# Fitting a minibinder to a bacterial rhodanese-like domain

The target, a bacterial rhodanese-like domain-containing protein: MVIRKFSEKDSRTDSPASRLPQTKMNPYGAPEITATEAADLIAEGALLLMDVREDDEMDGARLMAPTTVHVALSRLSTDQESALGPEFRNKETRIAVISDHGVRSAQVTMWLRRKGWRHTVNVRGGYQAWQREVKGRVDSH

The starting design, a 66-residue minibinder: NSEELKMTEEQQKALQDMLKEMRESLTKQAKRGSPESVLKLFNLYIEILKEYLEYARKEQEAAEAQ

Folding the sequences together gives this model.
């Protein structure tokens, strides 16, 4: 009898897990990282930032980070996975989800993980935390 | 009689936050969209709430086991 568990030990997935910081579960049941951790990983090209705020929240409040993709929650509800562009085609894509305060994005994080994007995390405190923790770091001209 | 543990205050607050977001989002969608679009948003929130409640139940099981 062949026991698949022995041949499927987690060591075969250690590369993806070793590239994310230790995450903490937030009160909504989503793994999350700080805005500072997310910004560092995004700058290294290790994370895709997914902003789920609605269009009218973006006026004057856009994130100044590379590799940011905007997918409003209302669009996601309407089009489901079809709202996701080609940057999401690989389910091994590492995604940080951001909303204004980190509540909506925690919900989307769990939805994406259920759909197969297992490396998805929430940005703790959302855009508001990003502005406090990260903005000063990108003001160099 | 209940052997089932009640939700903690933190779990209650998390649920309340999620319900508030759901109510606000559905209300806004109803002002700008079709009944079908509201139903689609409602269904997304139901999926999320089910996932959260299952997470909360599993946390209680882990706490009972130690």
């Amino acid at each position: 009898m062949v026991i698949r568990k022995f041949s499927e030990k987690d060591s075969r997935t250690d590369s993806p897990a070793s590239r994310l910081p230790q995450t903490k579960m937030n009160p909504y049941g989503a793994p999350e990282i700080t805005a500072t951790e997310a910004a560092d990983l995004i700058a290294e090209g290790a994370l895709l930032l997914m902003d789920v705020r609605e269009d009218d929240e973006m006026d004057g409040a856009r994130l100044m980070a590379p590799t940011t993709v905007h997918v409003a929650l209302s669009r996601l509800s309407t089009d489901q996975e079809s709202a996701l562009g080609p940057e999401f085609r690989n389910k091994e894509t590492r995604i940080a989800v951001i909303s204004d305060h980190g509540v909506r994005s925690a919900q989307v994080t769990m939805w994406l993980r259920r759909k197969g994007w297992r490396h998805t995390v929430n940005v703790r405190g959302g855009y508001q935390a990003w502005q406090r923790e990260v903005k000063g770091r990108v003001d160099s001209h | 009689n209940s052997e089932e543990l009640k939700m903690t205050e933190e779990q209650q607050k998390a649920l309340q936050d999620m319900l508030k977001e759901m109510r606000e989002s559905l209300t806004k969608q109803a002002k700008r969209g079709s009944p079908e679009s509201v139903l689609k948003l409602f269904n997304l929130y139901i999926e999320i709430l089910k996932e959260y409640l299952e997470y909360a139940r599993k946390e209680q099981e882990a706490a009972e086991a130690q």

Two binder helices lay across the site. The first ran from the target's Pro27–Tyr28 loop past Val103 and Arg104 to Glu54. The second covered the target's Ser77, Gln107, Trp111 and Arg114, and reached back to Tyr28 and Gly29.

Nothing here was measured; every structure and outcome is a computed prediction. Each candidate was built from the best design so far, called the reference, and compared with it.

## The acidic edge and the surface around Ser77

The first change was K28R, at a binder lysine that only grazed the target's Asp56. Under this variant, the predicted interaction was unaffected, so the reference stayed. The arginine lay against Asp56 and formed a salt bridge with Glu57, but it also approached the target's Arg104, whose like charge may have cancelled the benefit.

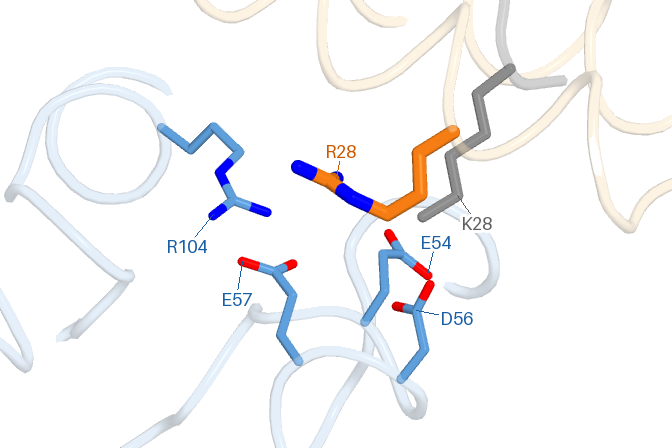
K28R near the target's Glu54, Asp56, Glu57 and Arg104, with the old side chain gray, the new one orange and target residues blue. Throughout, dashed lines are the polar contacts of just the one model drawn; a bond that most other predictions lack is treated as absent in the text.

L44K replaced a leucine on the second helix that rested on the target's Ser77 and Trp111. In the prediction, this candidate seemed to bind less strongly than the reference. No reliable pose emerged. Lysine probably suited the spot poorly because burying a charge means stripping away its water.

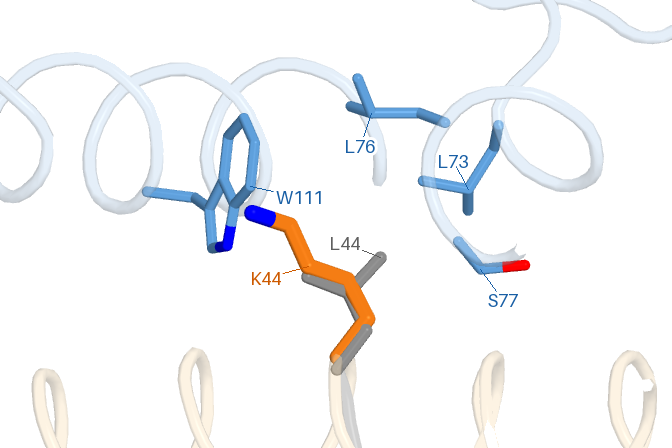
L44K, laid onto the earlier pose, with the target's Leu73, Leu76, Ser77 and Trp111.

K40A shortened a lysine that leaned on the target's Thr78. Applied to this binder, it yielded predicted binding equivalent to the reference and was not kept. The alanine touched Ser77 instead, suggesting that neither the lysine's length nor its charge mattered much.

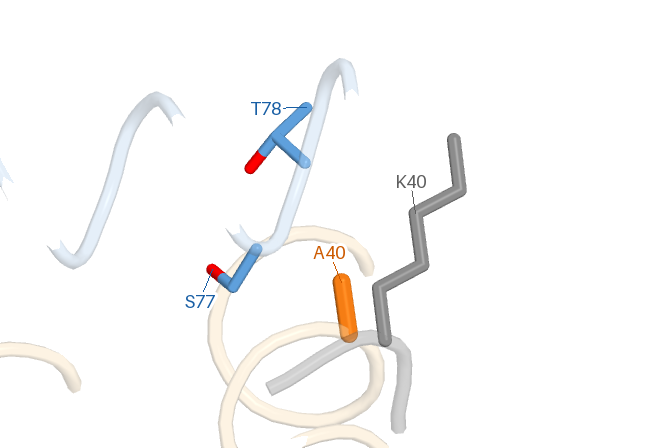
K40A beside the target's Ser77 and Thr78.

The next candidate combined L41N and I48Q. The binder's Leu41 had touched the target's Ser77, while Ile48 sat against Gln107 and Trp111. The double mutant showed diminished predicted binding and could not be placed with confidence. Both changes put polar amides where hydrocarbon had met the target, a plausible cost, though neither could be blamed individually.

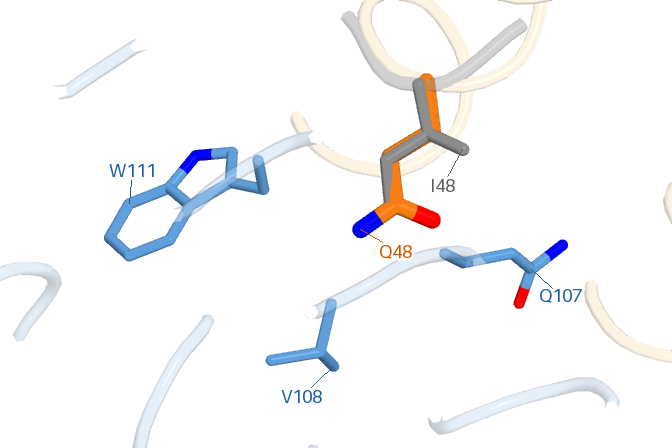
I48Q, laid onto the earlier pose, with the target's Gln107, Val108 and Trp111.

L44F returned to the leucine on the target's Ser77 and Trp111. When it was introduced, the model showed tighter binding, and this candidate became the reference. Phenylalanine kept both contacts and also reached the target's Leu73 and Leu76. The broad ring apparently filled a greasy patch that leucine only partly covered and that had not welcomed lysine.

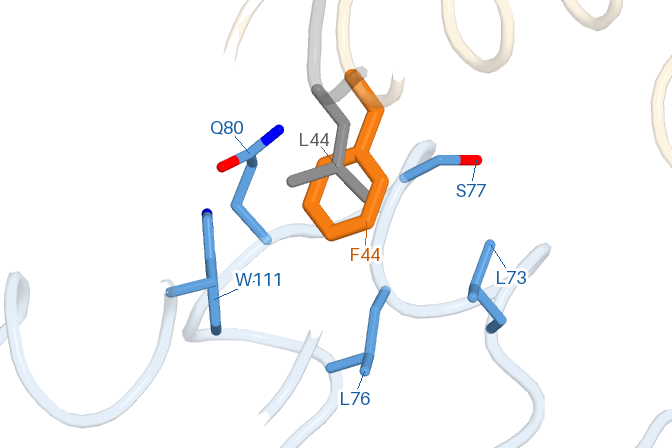
L44F among the target's Leu73, Leu76, Ser77, Gln80 and Trp111.

## The Pro27–Tyr28 loop and Arg114

E10D and A14I came together on the first helix, where Glu10 touched the target's Pro27 and Ala14 nestled against Pro27 and Tyr28. This pair was predicted to bind far more loosely, with no dependable pose. A branched isoleucine may have crowded the loop, but aspartate is also a poorer helix former than glutamate, and the effects were not separated.

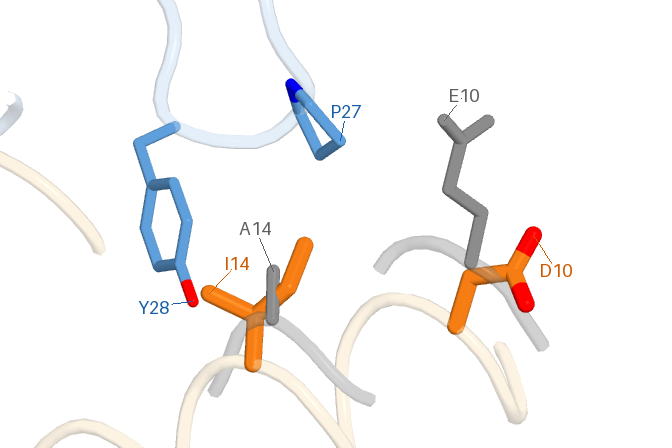
A14I and E10D by the target's Pro27 and Tyr28.

E47D shortened a binder glutamate that lay against the target's Arg114 in a salt bridge. Under this variant, the modelled interaction was essentially unchanged, and the reference stood. The aspartate made no lasting contact with the target, so that bridge was probably worth little, as is common for ion pairs exposed to water.

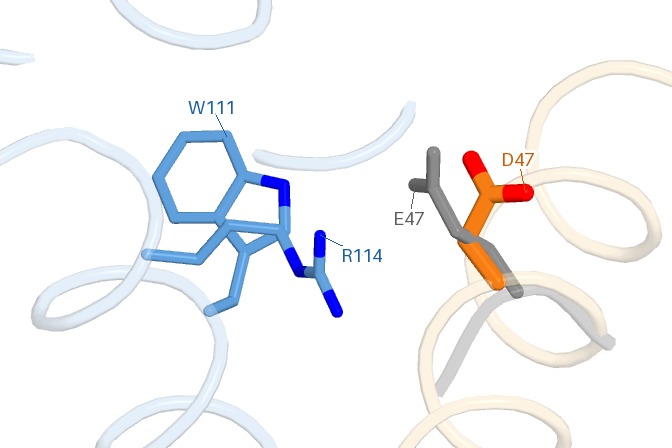
E47D near the target's Trp111 and Arg114.

D17S was paired with R32L. The binder's Asp17 had hydrogen-bonded to the target's Tyr28 and touched both it and Val103; Arg32 had a salt bridge to Glu54 and a hydrogen bond to Ser74. This candidate seemed, by computation, to bind less strongly than the reference. Serine held on to Tyr28 but not Val103, leucine found no steady partner, and the binder's Leu41 slipped off Ser77. Any of these losses could have contributed.

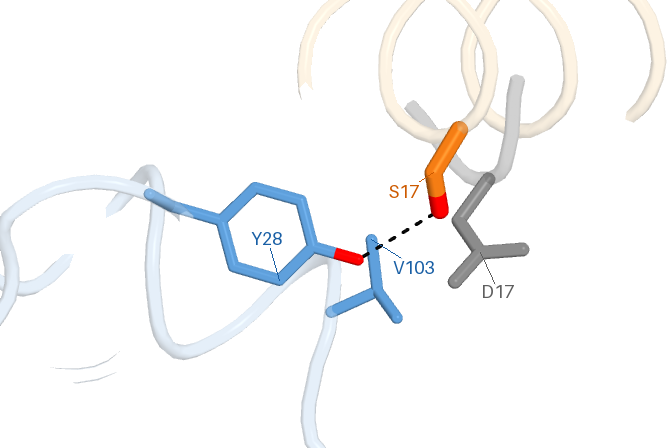
D17S with the target's Tyr28 and Val103.

K28R reappeared alongside E51I. In the reference, the binder's Lys28 formed a salt bridge with the target's Asp56, while Glu51 lay against Arg114 and paired with its charge. Together, the changes yielded a tighter predicted binder, and both were carried forward.

Arg28 merely brushed the target's Glu54, whereas Ile51 settled against Met110, Trp111 and Arg114. The binder's Glu47 switched from Arg114 to Trp111 and Lys115. Since K28R alone had made little difference earlier, the added nonpolar contact at 51 was the likelier source of the gain, although E51I was never tried alone.

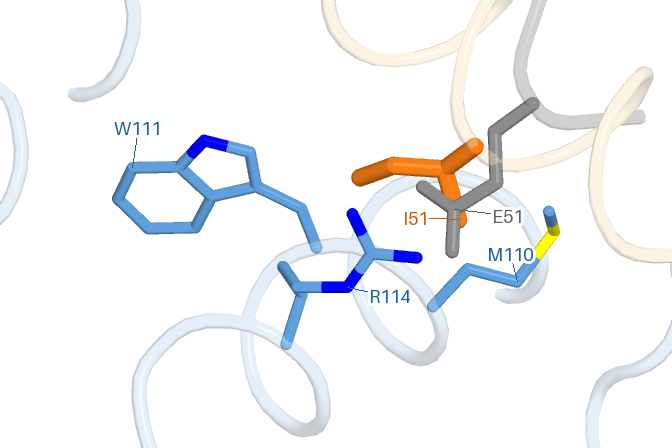
E51I against the target's Met110, Trp111 and Arg114.

A14V enlarged the alanine facing the target's Pro27 and Tyr28. The mutant's predicted binding was preserved, and the change was not adopted. Valine touched the same residues, but the binder's Asp17 lost its hydrogen bond and packing with Tyr28, hinting that extra bulk came at a neighbour's expense.

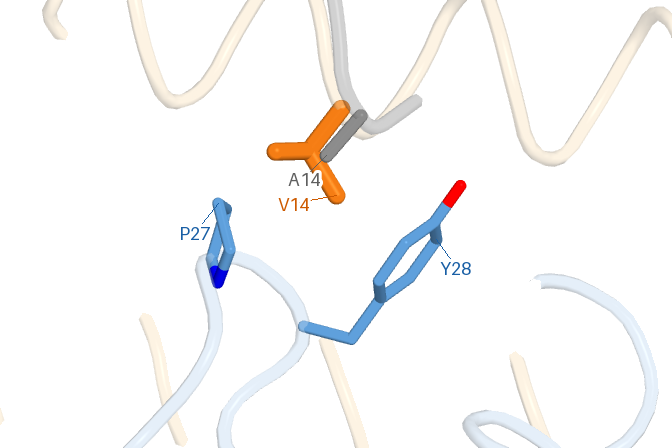
A14V facing the target's Pro27 and Tyr28.

## Gln107 and the surrounding contacts

I48L rearranged the side chain that sat on the target's Gln107 and Trp111. With it introduced, the model showed far tighter binding, giving a new reference. Leucine had the same partners, so its own contacts did not explain the size of the gain.

Elsewhere, the binder's Asp17 gained contact with Val103, Arg28 paired with Asp56 and Phe44 reached Gln80, while the Glu47 bridge to Lys115 and the Tyr55 contact with Tyr28 disappeared. Leucine branches farther from the backbone than isoleucine and favours helices more, which perhaps let the whole binder seat better.

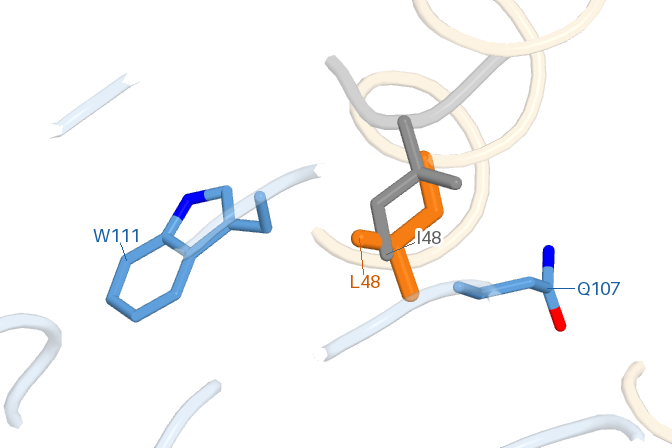
I48L against the target's Gln107 and Trp111.

A14V was then tried on this reference, where the alanine still met the target's Pro27 and Tyr28. This time it was predicted to bind more loosely. Valine kept those contacts and the binder gained others at Ile51 and Tyr55, but its Asp17 no longer rested on Tyr28 or Val103. Valine had disturbed Asp17 both times, and the reseated binder may have had less room to absorb it.

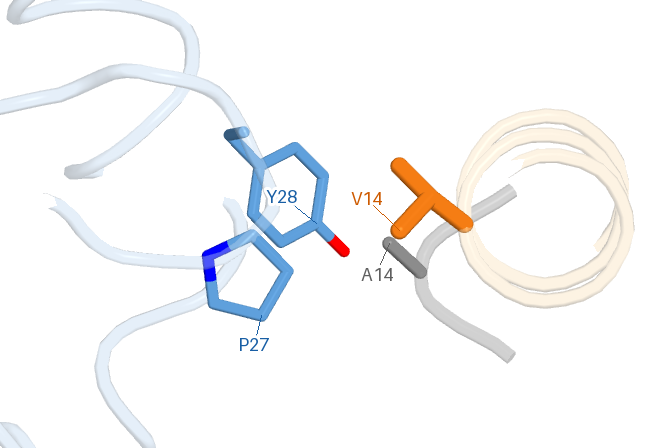
A14V at the target's Pro27 and Tyr28.

R32E reversed the charge of the arginine that paired with the target's Glu54. Under this variant, the computed interaction was about the same, and the reference remained. The glutamate made no stable contact, while the binder's Arg28 moved against Glu54. The bridge thus looked dispensable, casting some suspicion on D17S in the earlier pair, though the replacement at 32 and the reference both differed.

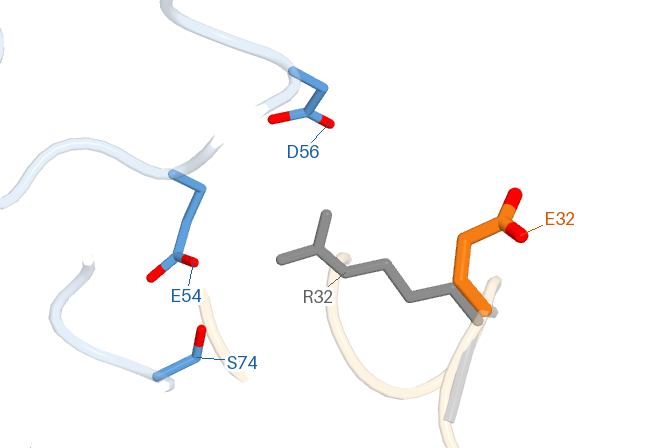
R32E near the target's Glu54, Asp56 and Ser74.

M18F and Y55N changed both helices at once. The binder's Met18 had touched the target's Tyr28 and Gln107, and Tyr55 had covered Gly29. This candidate seemed to bind far less strongly in the model. Phe18 retained only Gln107, and Asn55 just skimmed Met110. The binder's Ala14 gained a backbone hydrogen bond to Tyr28, but Asp17 lost its hold there. The pair probably broke up the close fit around that tyrosine, with each change's share unknown.

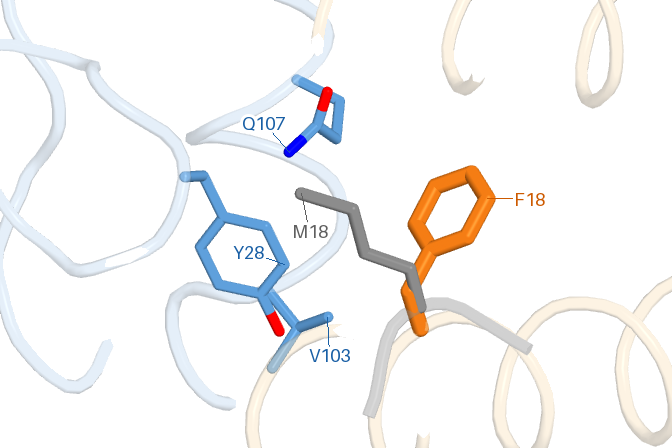
M18F with the target's Tyr28, Val103 and Gln107.

L41N was next combined with I51V. The binder's Leu41 had rested on the target's Ser77, and Ile51 on Trp111 and Arg114. Applied together, they yielded a far looser predicted binder. Asn41 hardly reached Leu73 and Ser77, Val51 touched Met110 and Arg114 but left Trp111, and the binder's Arg32 lost its salt bridge. Reduced nonpolar coverage was a likely cause. Both candidates containing L41N fared worse, but neither isolated it.

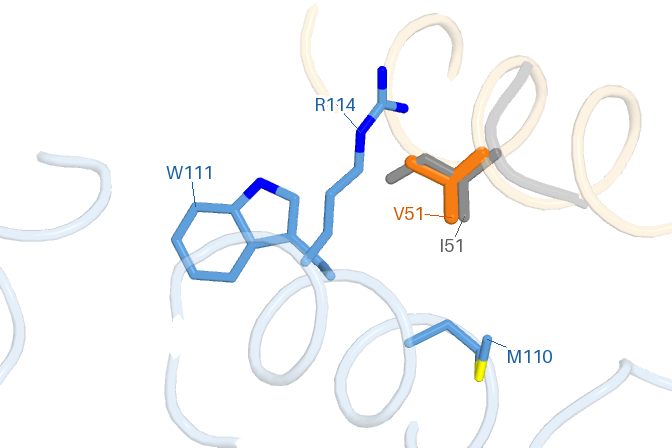
I51V by the target's Met110, Trp111 and Arg114.

## Along the first helix

E10N removed the charge from the glutamate touching the target's Pro27. The mutant's predicted binding was preserved, leaving the reference in place. Asparagine made no persistent contact, suggesting that this edge of the interface contributed little.

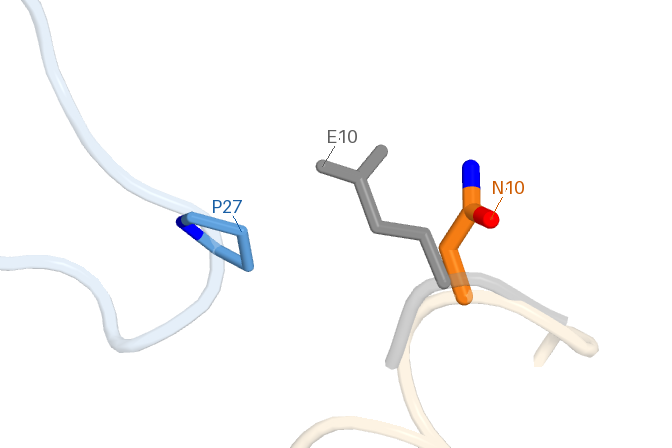
E10N near the target's Pro27.

E10A cut the same glutamate, with its Pro27 contact, down to a methyl group. On introducing it, the model showed steady binding, and the reference again stood. Ala10 had no regular partner, and the binder's Ala14 also let go of Pro27. Such tolerance at position 10 made A14I the likelier cause of the earlier large drop, though E10D was never tested alone.

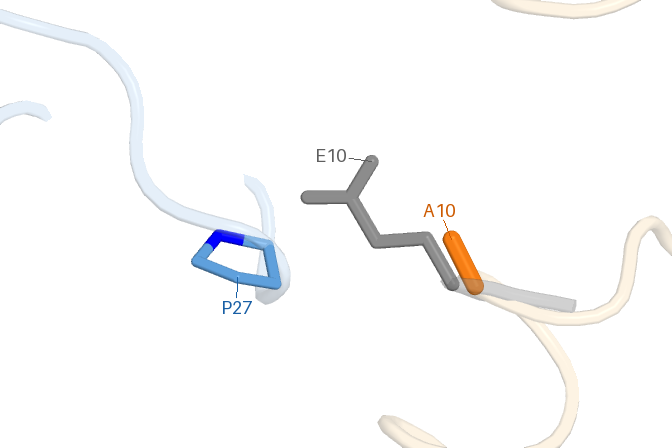
E10A near the target's Pro27.

R23G removed a binder side chain that had no consistent contact with the target. This candidate was predicted to bind much like the reference and was not kept. Glycine made no contact either. It tends to destabilise helices, but no cost showed in this comparison.

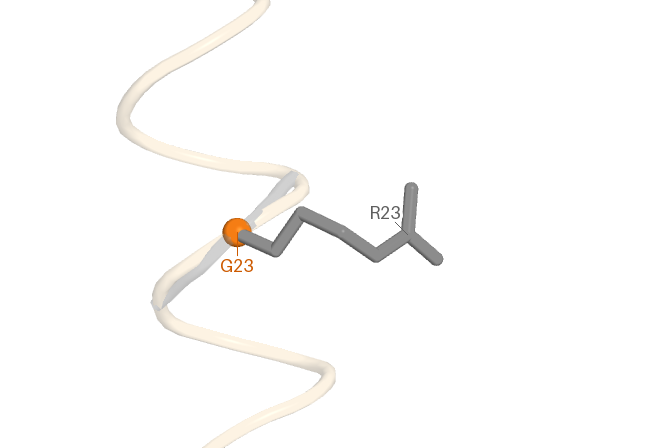
R23G, with no target residue close enough to be drawn.

## What the target wants from a binder

The best design carried K28R, L44F, I48L and E51I. It had a confidently modelled interface and was predicted to bind far better than the start.

Its sequence: NSEELKMTEEQQKALQDMLKEMRESLTRQAKRGSPESVLKLFNFYIELLKIYLEYARKEQEAAEAQ

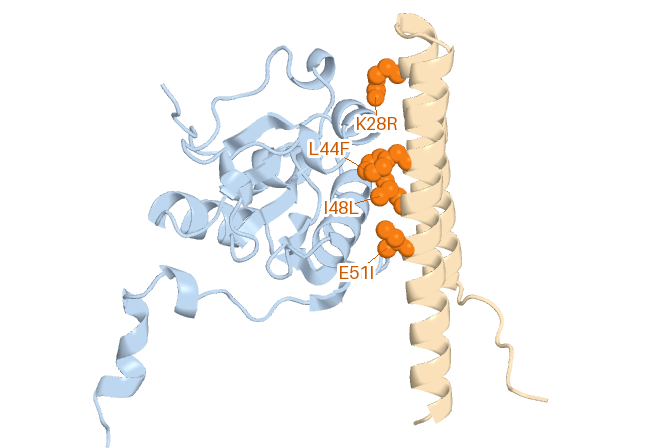
The final complex, with the target pale blue, the binder pale orange and the side chains that differ from the start as orange spheres.

The predictions favoured a nonpolar stripe along the binder's second helix, centred on the target's Trp111. That meant phenylalanine at 44 to reach Leu73 and Leu76, leucine at 48 against Gln107, and probably isoleucine at 51 beside Arg114 and leucine at 41 on Ser77. Lysine at 44 was disfavoured, as were paired changes that made this stripe more polar.

Around the target's Tyr28 and Gly29, the predictions favoured keeping the binder's Ala14 small and leaving Asp17, Met18 and Tyr55 in place, though the evidence for those three came from paired changes. Branched residues at 14 were at best neutral. The binder's Glu21 and Tyr52 also contacted the target but were never varied.

Binder positions 10, 23, 28, 32, 40 and 47 tolerated the single changes tried, even when salt bridges came or went. For this target, the predictions favoured well-fitted nonpolar side chains over charge pairs at the rim.